# Substitutions in an antibody Fv designed against ribosomal protein uL13

The target was large ribosomal subunit protein uL13 from the Parcubacteria group.

Target sequence: MDAKVHTIDAAGKSLGRVASHAAKILMGKTSVSYAPNVDSAPQVKIVNSKKLSVSERKRLGKRYTSYSGYPGGLKTESLSQLLAHKGESEALRRAVERMLPRNSLRKSRMKKLKIVS

Starting Fv, numbered sequentially along each chain: VH: DVQLQESGPSLVKPSQTLSLTCSVTGDSITNGFWSWIRKFPGNRLEYMGFVFAGGYADYNPSLKSRISITRDTSKNQYYLDLNSVTTEDTATYYCANLDLDYWGQGTLVTVSA VL: DIVLTQSPATLSVTPGNSVSLSCRASQSVTSYLHWYQQKSHESPRLLIKYASSLESGIPSRFSGSGSGTDFTLSINSVETEDFGMYFCQQSYDLISTFGGGTKLEIK

This is the structural model for those sequences.
């Protein structure tokens, strides 16, 4: 059995396509045993994250929300601002996380994701 | 236990839009990826594309300009729209889950003048 | 596109004999290759996932092997219920592809 790291090359691909691919693999089944709610997905490695193709329309129109924990702490930023502040790997990580089901497995699936430049 | 059921017209005229519905029971379509696949006469299968839980969709490049896959989470349904059909789009259409281990029973759609 | 080429297109066999069906990928899919059976007027049925993992409820006379680009589905002692179409499918890419199928028919 090839227990594998699944490698996705981000070069020239859109954020949404790369994130969807990673999410698909993280959600997949690799075990023959019936064990609902057990995360059996392989590791996922996204390479060349700084070579993502991001359209100018998406850079300006796509919005992200976070809480800082202070009064007035809800923050919204564009994808352009997110990329400037946190880089492509954080944009990808948030995109993948948003695509995963919000259940007990989400956190463990995200731990299987590695993103490199 | 997940069940999928296709519904829609069995006959569509050339140049029209083929529109199908997949009704899902036993799981919420807010989880995961939901697919459309078709089988042509001659037994060739083609993966058409998917819609993802957040509404993102992606498609087989061969269909990209003509296909749309959407969903309605309140009805637990997702949809196929295939524009500008020709007789070569005559096929049995299936909906299926992410792992393709749960399939609908299929619906034959004939494209004929 | 990852092209999956199945051979032979048709395989005639007497029940009780064993057969092997081939699926070759145009590029490596690692072990992300799955096998389906489809009988007339039925939906595809998953037999083998990830090259070699037998799906629950599938008879043990079915087995799969291979990785990378070359994959084999084996049926030991074919039974009359096994006749029909067999397809391989890759899930390595975001958009899956299927092989052209092998028809298993009675000799």
């Amino acid at each position: 059995m090839d227990a594998k790291v699944h490698t996705i090359d981000a070069a020239g691909k859109s954020l949404g396509r790369v994130a969807s691919h990673a999410a698909k693999i993280l959600m997949g089944k690799t075990s023959v045993s019936y064990a609902p709610n057990v995360d059996s997905a392989p590791q996922v490695k996204i390479v060349n994250s700084k070579k993502l193709s991001v359209s100018e329309r998406k850079r300006l129109g796509k919005r992200y929300t976070s809480y800082s924990g202070y009064p007035g702490g809800l923050k919204t930023e564009s994808l352009s601002q997110l990329l400037a502040h946190k880089g492509e790997s954080e944009a990808l990580r948030r995109a993948v996380e948003r695509m995963l089901p919000r259940n007990s497995l989400r956190k463990s699936r995200m731990k299987k994701l590695k993103i490199v430049s | 236990d997940v069940q999928l059921q296709e519904s829609g017209p069995s006959l569509v005229k050339p140049s029209q839009t083929l529109s199908l519905t997949c009704s899902v029971t036993g799981d919420s379509i807010t989880n995961g990826f939901w697919s459309w696949i078709r089988k042509f006469p001659g037994n060739r299968l083609e993966y058409m594309g998917f819609v993802f839980a957040g509404g993102y969709a992606d498609y087989n490049p061969s269909l990209k300009s003509r296909i749309s896959i959407t969903r309605d989470t309140s009805k637990n349904q997702y949809y196929l729209d295939l524009n500008s059909v020709t007789t070569e789009d005559t096929a049995t259409y299936y909906c299926a889950n992410l792992d393709l281990d749960y399939w609908g029973q299929g619906t034959l759609v004939t494209v004929s003048a | 596109d990852i092209v999956l080429t199945q051979s032979p297109a048709t395989l005639s066999v007497t029940p009780g004999n064993s057969v092997s069906l081939s699926c070759r990928a145009s590029q490596s899919v690692t072990s992300y290759l799955h096998w389906y059976q489809q009988k007339s007027h039925e939906s595809p049925r998953l037999l083998i996932k990830y090259a070699s993992s037998l799906e629950s409820g599938i008879p043990s006379r079915f087995s799969g092997s291979g990785s990378g680009t070359d994959f084999t589905l084996s049926i030991n002692s074919v039974e009359t219920e096994d006749f029909g179409m067999y397809f391989c499918q890759q899930s390595y890419d975001l958009i899956s592809t299927f092989g052209g199928g092998t028809k298993l028919e009675i000799k």

All structures and outcomes were computed predictions, and none was confirmed by experiment.

## 1. Heavy-chain position 31

Substituting N to Y at heavy-chain position 31 (CDR-H1) gave a candidate expected to be a much weaker binder than the starting design, which remained the current lead. The asparagine had rested against P101 in a target loop. A bulky ring may not have fitted there, but the candidate could not be placed reliably on the target.

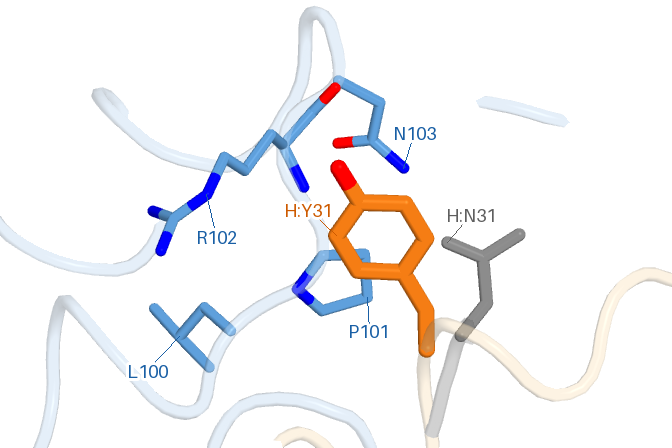
Heavy-chain N to Y at position 31, overlaid on the earlier pose near target P101 and N103, with the old side chain gray, the new one orange and target residues blue. Each close-up shows one of several predicted models, with close polar atoms joined by dashes; some don't hold up in repeat predictions, and the text doesn't count them.

## 2. Light-chain position 96

With S to R at light-chain position 96 (CDR-L3), a far weaker binder was expected, and the substitution was dropped. The serine had only grazed K24 on a target helix. No dependable complex emerged, plausibly because arginine brought a long, positively charged side chain up against that lysine.

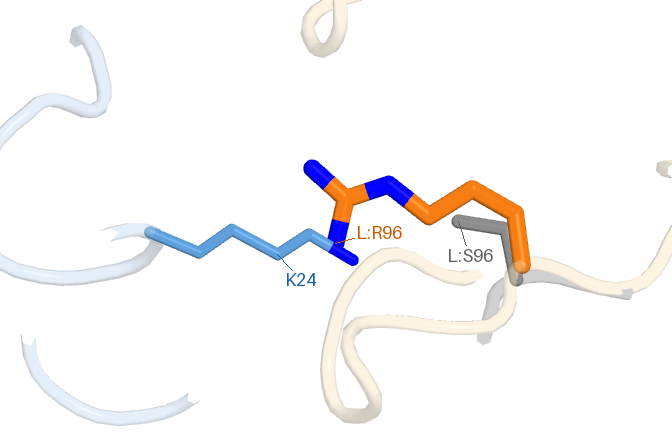
Light-chain S to R at position 96, overlaid on the earlier pose beside target K24.

## 3. Light-chain positions 32, 53 and 94

This candidate combined light-chain Y to R at position 32 (CDR-L1), S to N at position 53 (CDR-L2) and L to F at position 94 (CDR-L3). It was expected to be a much weaker binder and was set aside. Light-chain Y32 had lain against target H6 and I25, while light-chain S53 had no stable partner. Light-chain L94 had touched target H21 and made backbone hydrogen bonds to H21 and K24. Losing one ring or crowding the helix with another could have been responsible, although the new binding geometry was uncertain.

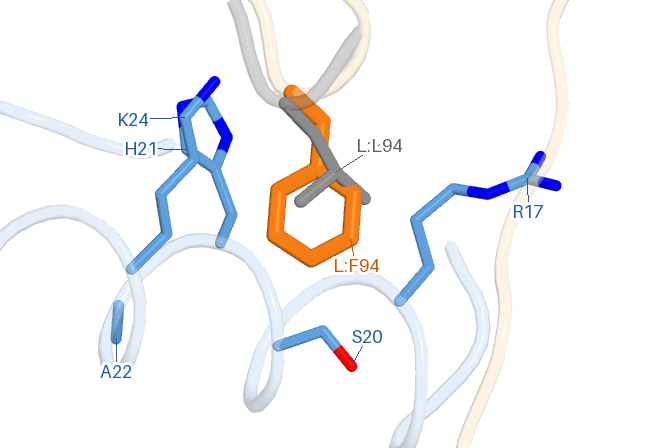
Light-chain L to F at position 94, overlaid on the earlier pose near target R17, H21 and K24.

## 4. Light-chain positions 50, 91 and 96

Light-chain Y to L at position 50 (CDR-L2), with S to R at position 91 and S to Q at position 96 (both CDR-L3), was expected to yield a far weaker binder. The current lead stood. Light-chain Y50 had covered target K29 and T30 and hydrogen-bonded to the K29 backbone, and both serines had sat near target K24. Arginine may have been repelled by that lysine, but no reliable model was obtained and the three effects were inseparable.

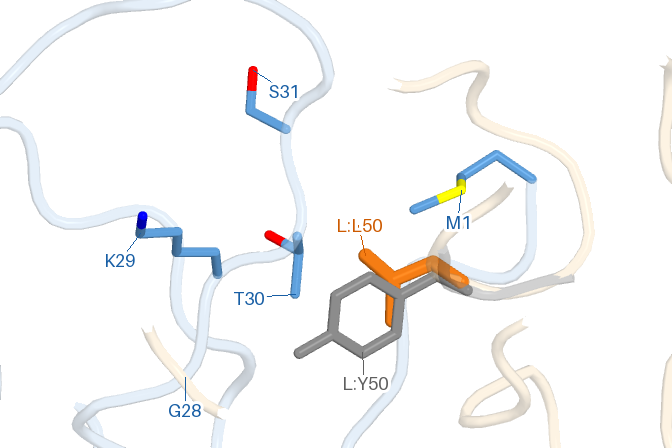
Light-chain Y to L at position 50, overlaid on the earlier pose near target K29 and T30.

## 5. Heavy-chain positions 52 and 56, light-chain position 91

Heavy-chain F to R at position 52 and Y to N at position 56 (both CDR-H2) accompanied light-chain S to Q at position 91. The candidate, expected to be a much weaker binder, was discarded. Heavy-chain F52 had contacted target M99, and heavy-chain Y56 had lain over target G16 and S20, hydrogen-bonding to the R17 backbone. Light-chain S91 had brushed target K24 and I25. Polar replacements may have served the helical surface poorly, though their placement was unresolved.

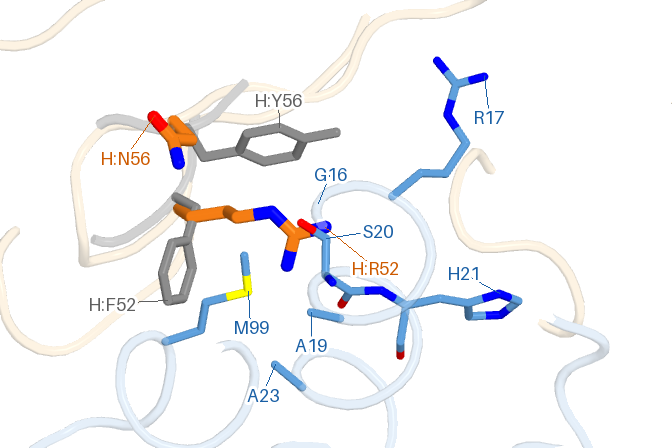
Heavy-chain F to R at position 52 and Y to N at position 56, overlaid on the earlier pose near target G16, S20 and M99.

## 6. Heavy-chain position 32

The candidate carrying G to D at heavy-chain position 32 (CDR-H1) was expected to be a stronger binder and became the current lead. Glycine had skimmed target M27 and P101, and aspartate only skimmed M27, so direct contacts did not explain the gain. Elsewhere, heavy-chain F33 and F50 reached target M99 and S20, respectively, and light-chain S53 met target S31, while heavy-chain D99 left target K29. A small resettling of the interface may have contributed.

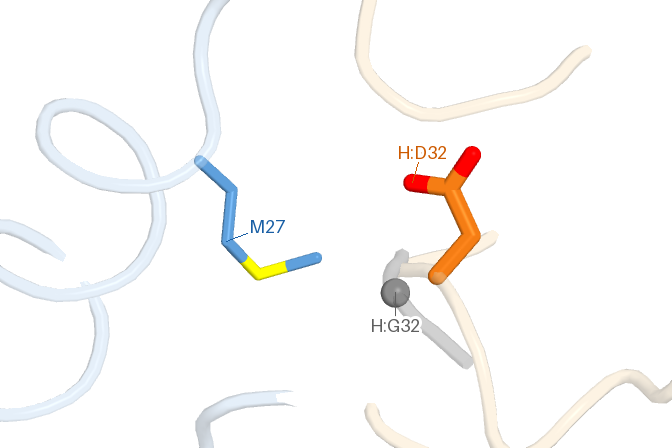
Heavy-chain G to D at position 32, beside target M27.

## 7. Heavy-chain position 53

A far weaker binder was expected from A to P at heavy-chain position 53 (CDR-H2), so alanine was kept. It had made no consistent target contact, and the candidate had no trustworthy pose. Proline restricts the backbone and may have distorted the loop carrying heavy-chain F52 and Y56.

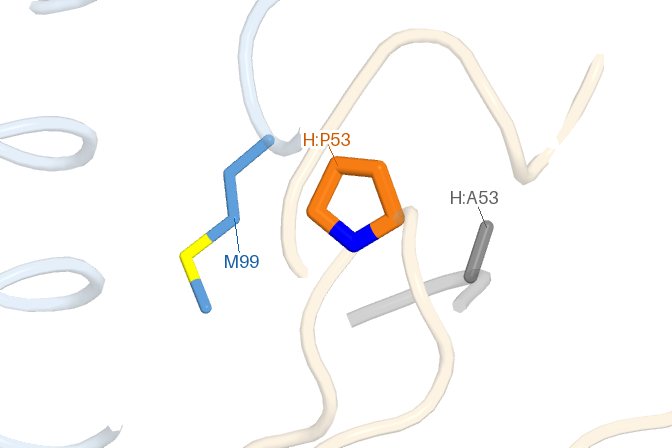
Heavy-chain A to P at position 53, overlaid on the earlier pose near target M99.

## 8. Heavy-chain positions 33 and 58, light-chain position 96

Heavy-chain F to Y at position 33 (CDR-H1) and D to V at position 58 (CDR-H2) were joined by light-chain S to P at position 96. The result was expected to be a much weaker binder and was not retained. Heavy-chain F33 had nestled against target S20, M27 and M99, where an added hydroxyl might have been costly to bury. Valine could not keep the salt bridge to target R17, and proline might have bent CDR-L3 near target K24. Without a settled complex, the cause stayed open.

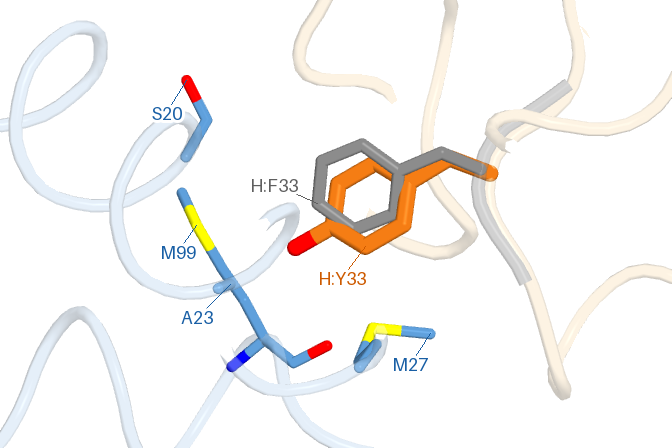
Heavy-chain F to Y at position 33, overlaid on the earlier pose near target S20, M27 and M99.

## 9. Heavy-chain position 58, light-chain positions 91 and 92

Heavy-chain D to W at position 58, with light-chain S to K at position 91 and Y to L at position 92 (CDR-L3), was expected to make a far weaker binder. None was carried forward. Tryptophan removed the charge that had paired with target R17, and lysine added a like charge near target K24. Light-chain Y92 had leaned on H6 in a target strand, with backbone hydrogen bonds to H6 and H21. Any of these changes could have mattered, and the new contacts could not be assigned.

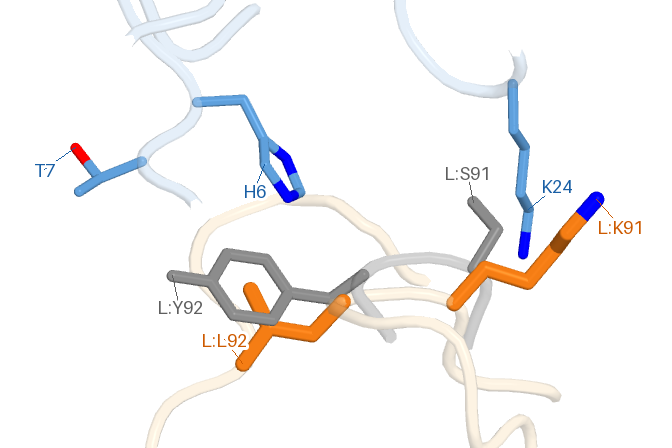
Light-chain S to K at position 91 and Y to L at position 92, overlaid on the earlier pose near target H6 and K24.

## 10. Light-chain positions 49, 93 and 96

The light chain received K to L at position 49 (framework), D to Y at position 93 (CDR-L3) and S to I at position 96. A much weaker binder was expected, leaving the current lead unchanged. Light-chain K49 had lightly touched target K29 and S31, and light-chain D93 had made a backbone hydrogen bond to target K24. Two bulkier CDR-L3 residues may have disturbed the fit around K24, but the predicted arrangement was too uncertain to tell.

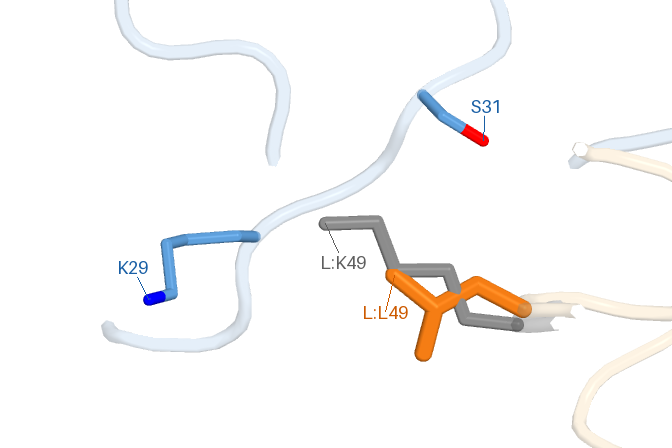
Light-chain K to L at position 49, overlaid on the earlier pose near target K29 and S31.

## 11. Light-chain positions 32, 51 and 96

The light chain received Y to F at position 32, A to V at position 51 (CDR-L2) and S to D at position 96. Expected to be a stronger binder, this candidate became the current lead. Aspartate formed a salt bridge with target K24, which serine had scarcely reached. Phenylalanine contacted target H6, I25 and P42, whereas tyrosine in the preceding lead had engaged only I25. Light-chain position 51 still had no stable contact. Charge pairing and broader nonpolar packing were both plausible contributors, but neither was isolated.

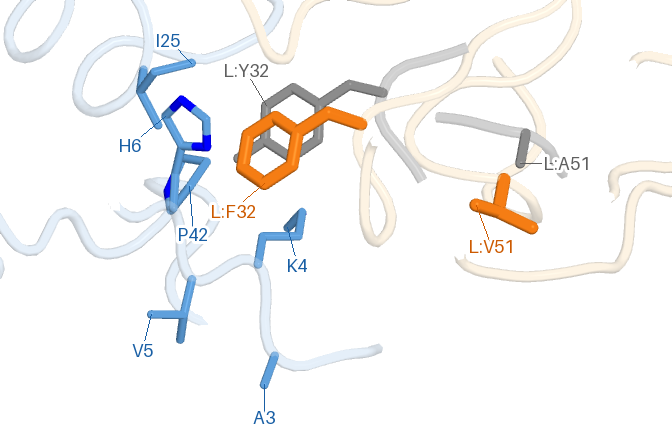
Light-chain Y to F at position 32 and A to V at position 51, with target H6, I25 and P42.

## 12. Light-chain position 96

After D to H at light-chain position 96, the Fv was expected to be a far weaker binder, and aspartate was retained. Histidine removed the negative charge paired with target K24, and no convincing complex remained. This single substitution suggested that the salt bridge mattered, although the bulk of the ring may also have hurt.

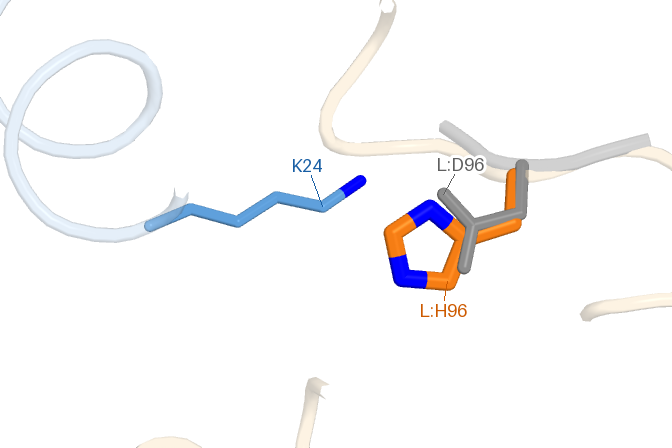
Light-chain D to H at position 96, overlaid on the earlier pose beside target K24.

## 13. Heavy-chain position 56

Changing Y to S at heavy-chain position 56 was expected to give a binder of similar strength, and the current lead stayed. Serine gave up the contacts with target G16, R17, S20 and M99, and heavy-chain D58 lost its salt bridge to target R17. New contacts may have compensated: heavy-chain N31 hydrogen-bonded to target N103, and heavy-chain F33 met target P101.

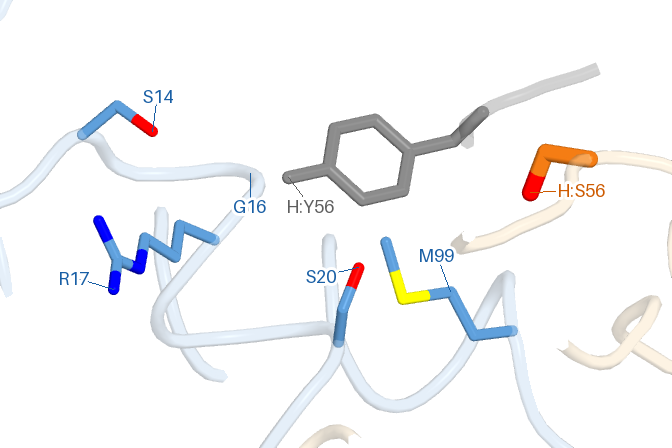
Heavy-chain Y to S at position 56, with target G16, R17, S20 and M99.

## 14. Heavy-chain positions 30 and 32, light-chain position 92

Heavy-chain T to S at position 30 (CDR-H1) and D to G at position 32 came with light-chain Y to F at position 92. The candidate was expected to bind about as well as the current lead and was not adopted. Neither new heavy-chain residue held a target contact. Light-chain F92 preserved the interactions with target H6 and H21, suggesting that the hydroxyl was dispensable. Heavy-chain D32, despite its earlier benefit, appeared inessential in this combination.

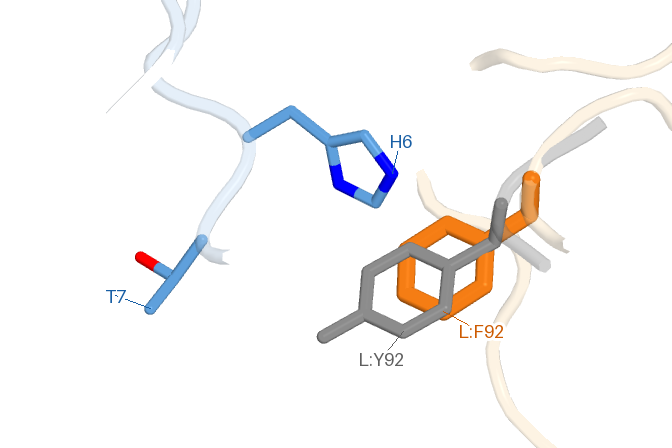
Light-chain Y to F at position 92, with target H6 and T7.

## 15. Light-chain positions 49, 50 and 96

Together, light-chain K to P at position 49, Y to F at position 50 and D to E at position 96 were expected to produce a weaker binder and were rejected. Proline lost the contact with target K29. Phenylalanine still lay against K29 but lacked the hydrogen bond to its backbone. Glutamate kept the salt bridge to target K24, although light-chain D93 lost its backbone bond to that residue. Preserving the charge pair thus seemed insufficient to offset the other changes.

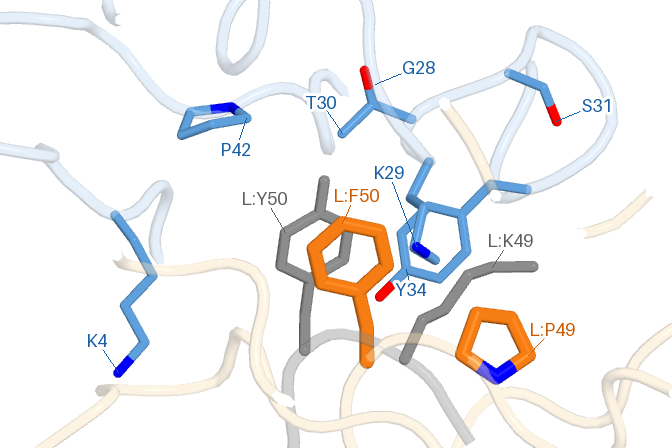
Light-chain K to P at position 49 and Y to F at position 50, with target K29, T30 and P42.

## 16. Light-chain position 89

With Q to Y at light-chain position 89 (CDR-L3), the candidate was expected to be a weaker binder, so glutamine stayed. Glutamine had just reached target K29, whereas tyrosine made no lasting contact. Heavy-chain D58 and D99 gained hydrogen bonds to target S20 and K29, respectively, so contacts did not readily explain the decline. The larger ring may have disturbed packing between the antibody chains.

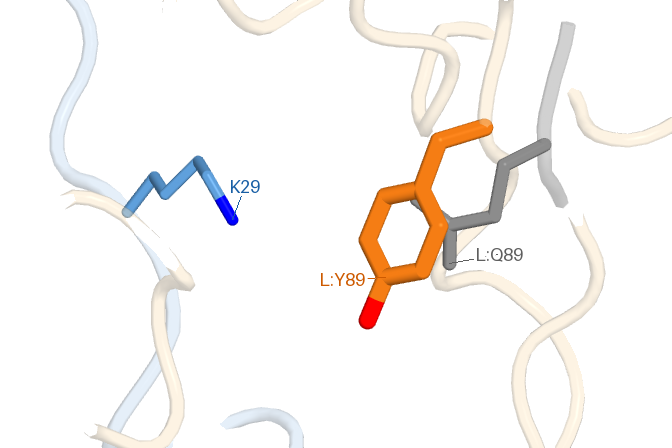
Light-chain Q to Y at position 89, with target K29.

## 17. Heavy-chain position 98

Substituting L to G at heavy-chain position 98 (CDR-H3) was expected to give a stronger binder, which became the current lead. Leucine had pressed against target K24, while glycine had no stable contact. Heavy-chain F33 shifted from target A23 and M99 to K24, and heavy-chain F52 picked up target A23. Removing the side chain may have let these rings settle better on the helix.

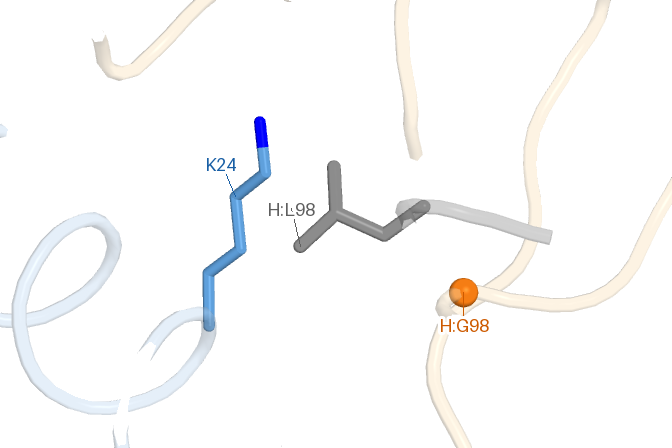
Heavy-chain L to G at position 98, with target K24.

## Final design and target preferences

Candidate 17 was the best overall and was expected to be a much stronger binder than the starting Fv. It carried heavy-chain G to D at position 32 and L to G at position 98, with light-chain Y to F at position 32, A to V at position 51 and S to D at position 96.

Final sequence: VH: DVQLQESGPSLVKPSQTLSLTCSVTGDSITNDFWSWIRKFPGNRLEYMGFVFAGGYADYNPSLKSRISITRDTSKNQYYLDLNSVTTEDTATYYCANGDLDYWGQGTLVTVSA VL: DIVLTQSPATLSVTPGNSVSLSCRASQSVTSFLHWYQQKSHESPRLLIKYVSSLESGIPSRFSGSGSGTDFTLSINSVETEDFGMYFCQQSYDLIDTFGGGTKLEIK

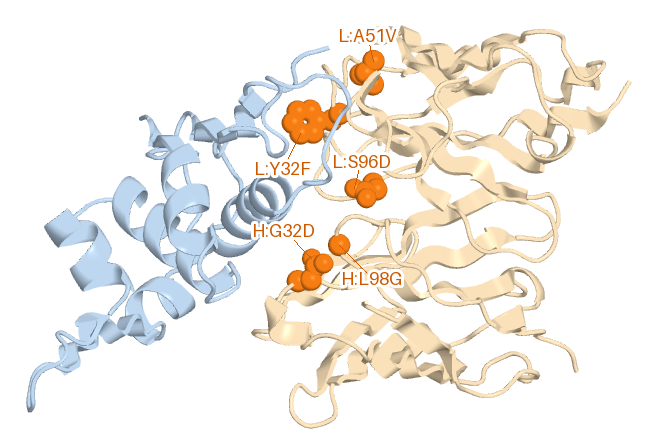
The final complex, with the target pale blue, the binder pale orange and side chains that differ from the start as orange spheres.

The predictions favored a binder built around target K24 and its helix. Light-chain D96 supplied a complementary negative charge, while light-chain Y92 and L94 between them made backbone hydrogen bonds to target H6, H21 and K24. Aromatic heavy-chain F33, F50 and F52 covered target S20, A23, K24, M27 and M99, with glycine preferred over leucine at heavy-chain position 98. Further rings suited the flanking surface, with light-chain F32 on target H6, I25 and P42, and light-chain Y50 on target K29 and P42. Heavy-chain D99 hydrogen-bonded to the target K29 backbone. Heavy-chain Y56 and D58 engaged the region around target R17, although those contacts appeared replaceable.

The predictions disfavored arginine or histidine at light-chain position 96, proline at heavy-chain position 53, and tyrosine at heavy-chain position 31 or light-chain position 89. Basic residues at light-chain position 91 and loss of the light-chain interface rings also accompanied weaker predicted binding, but only in combination with other substitutions.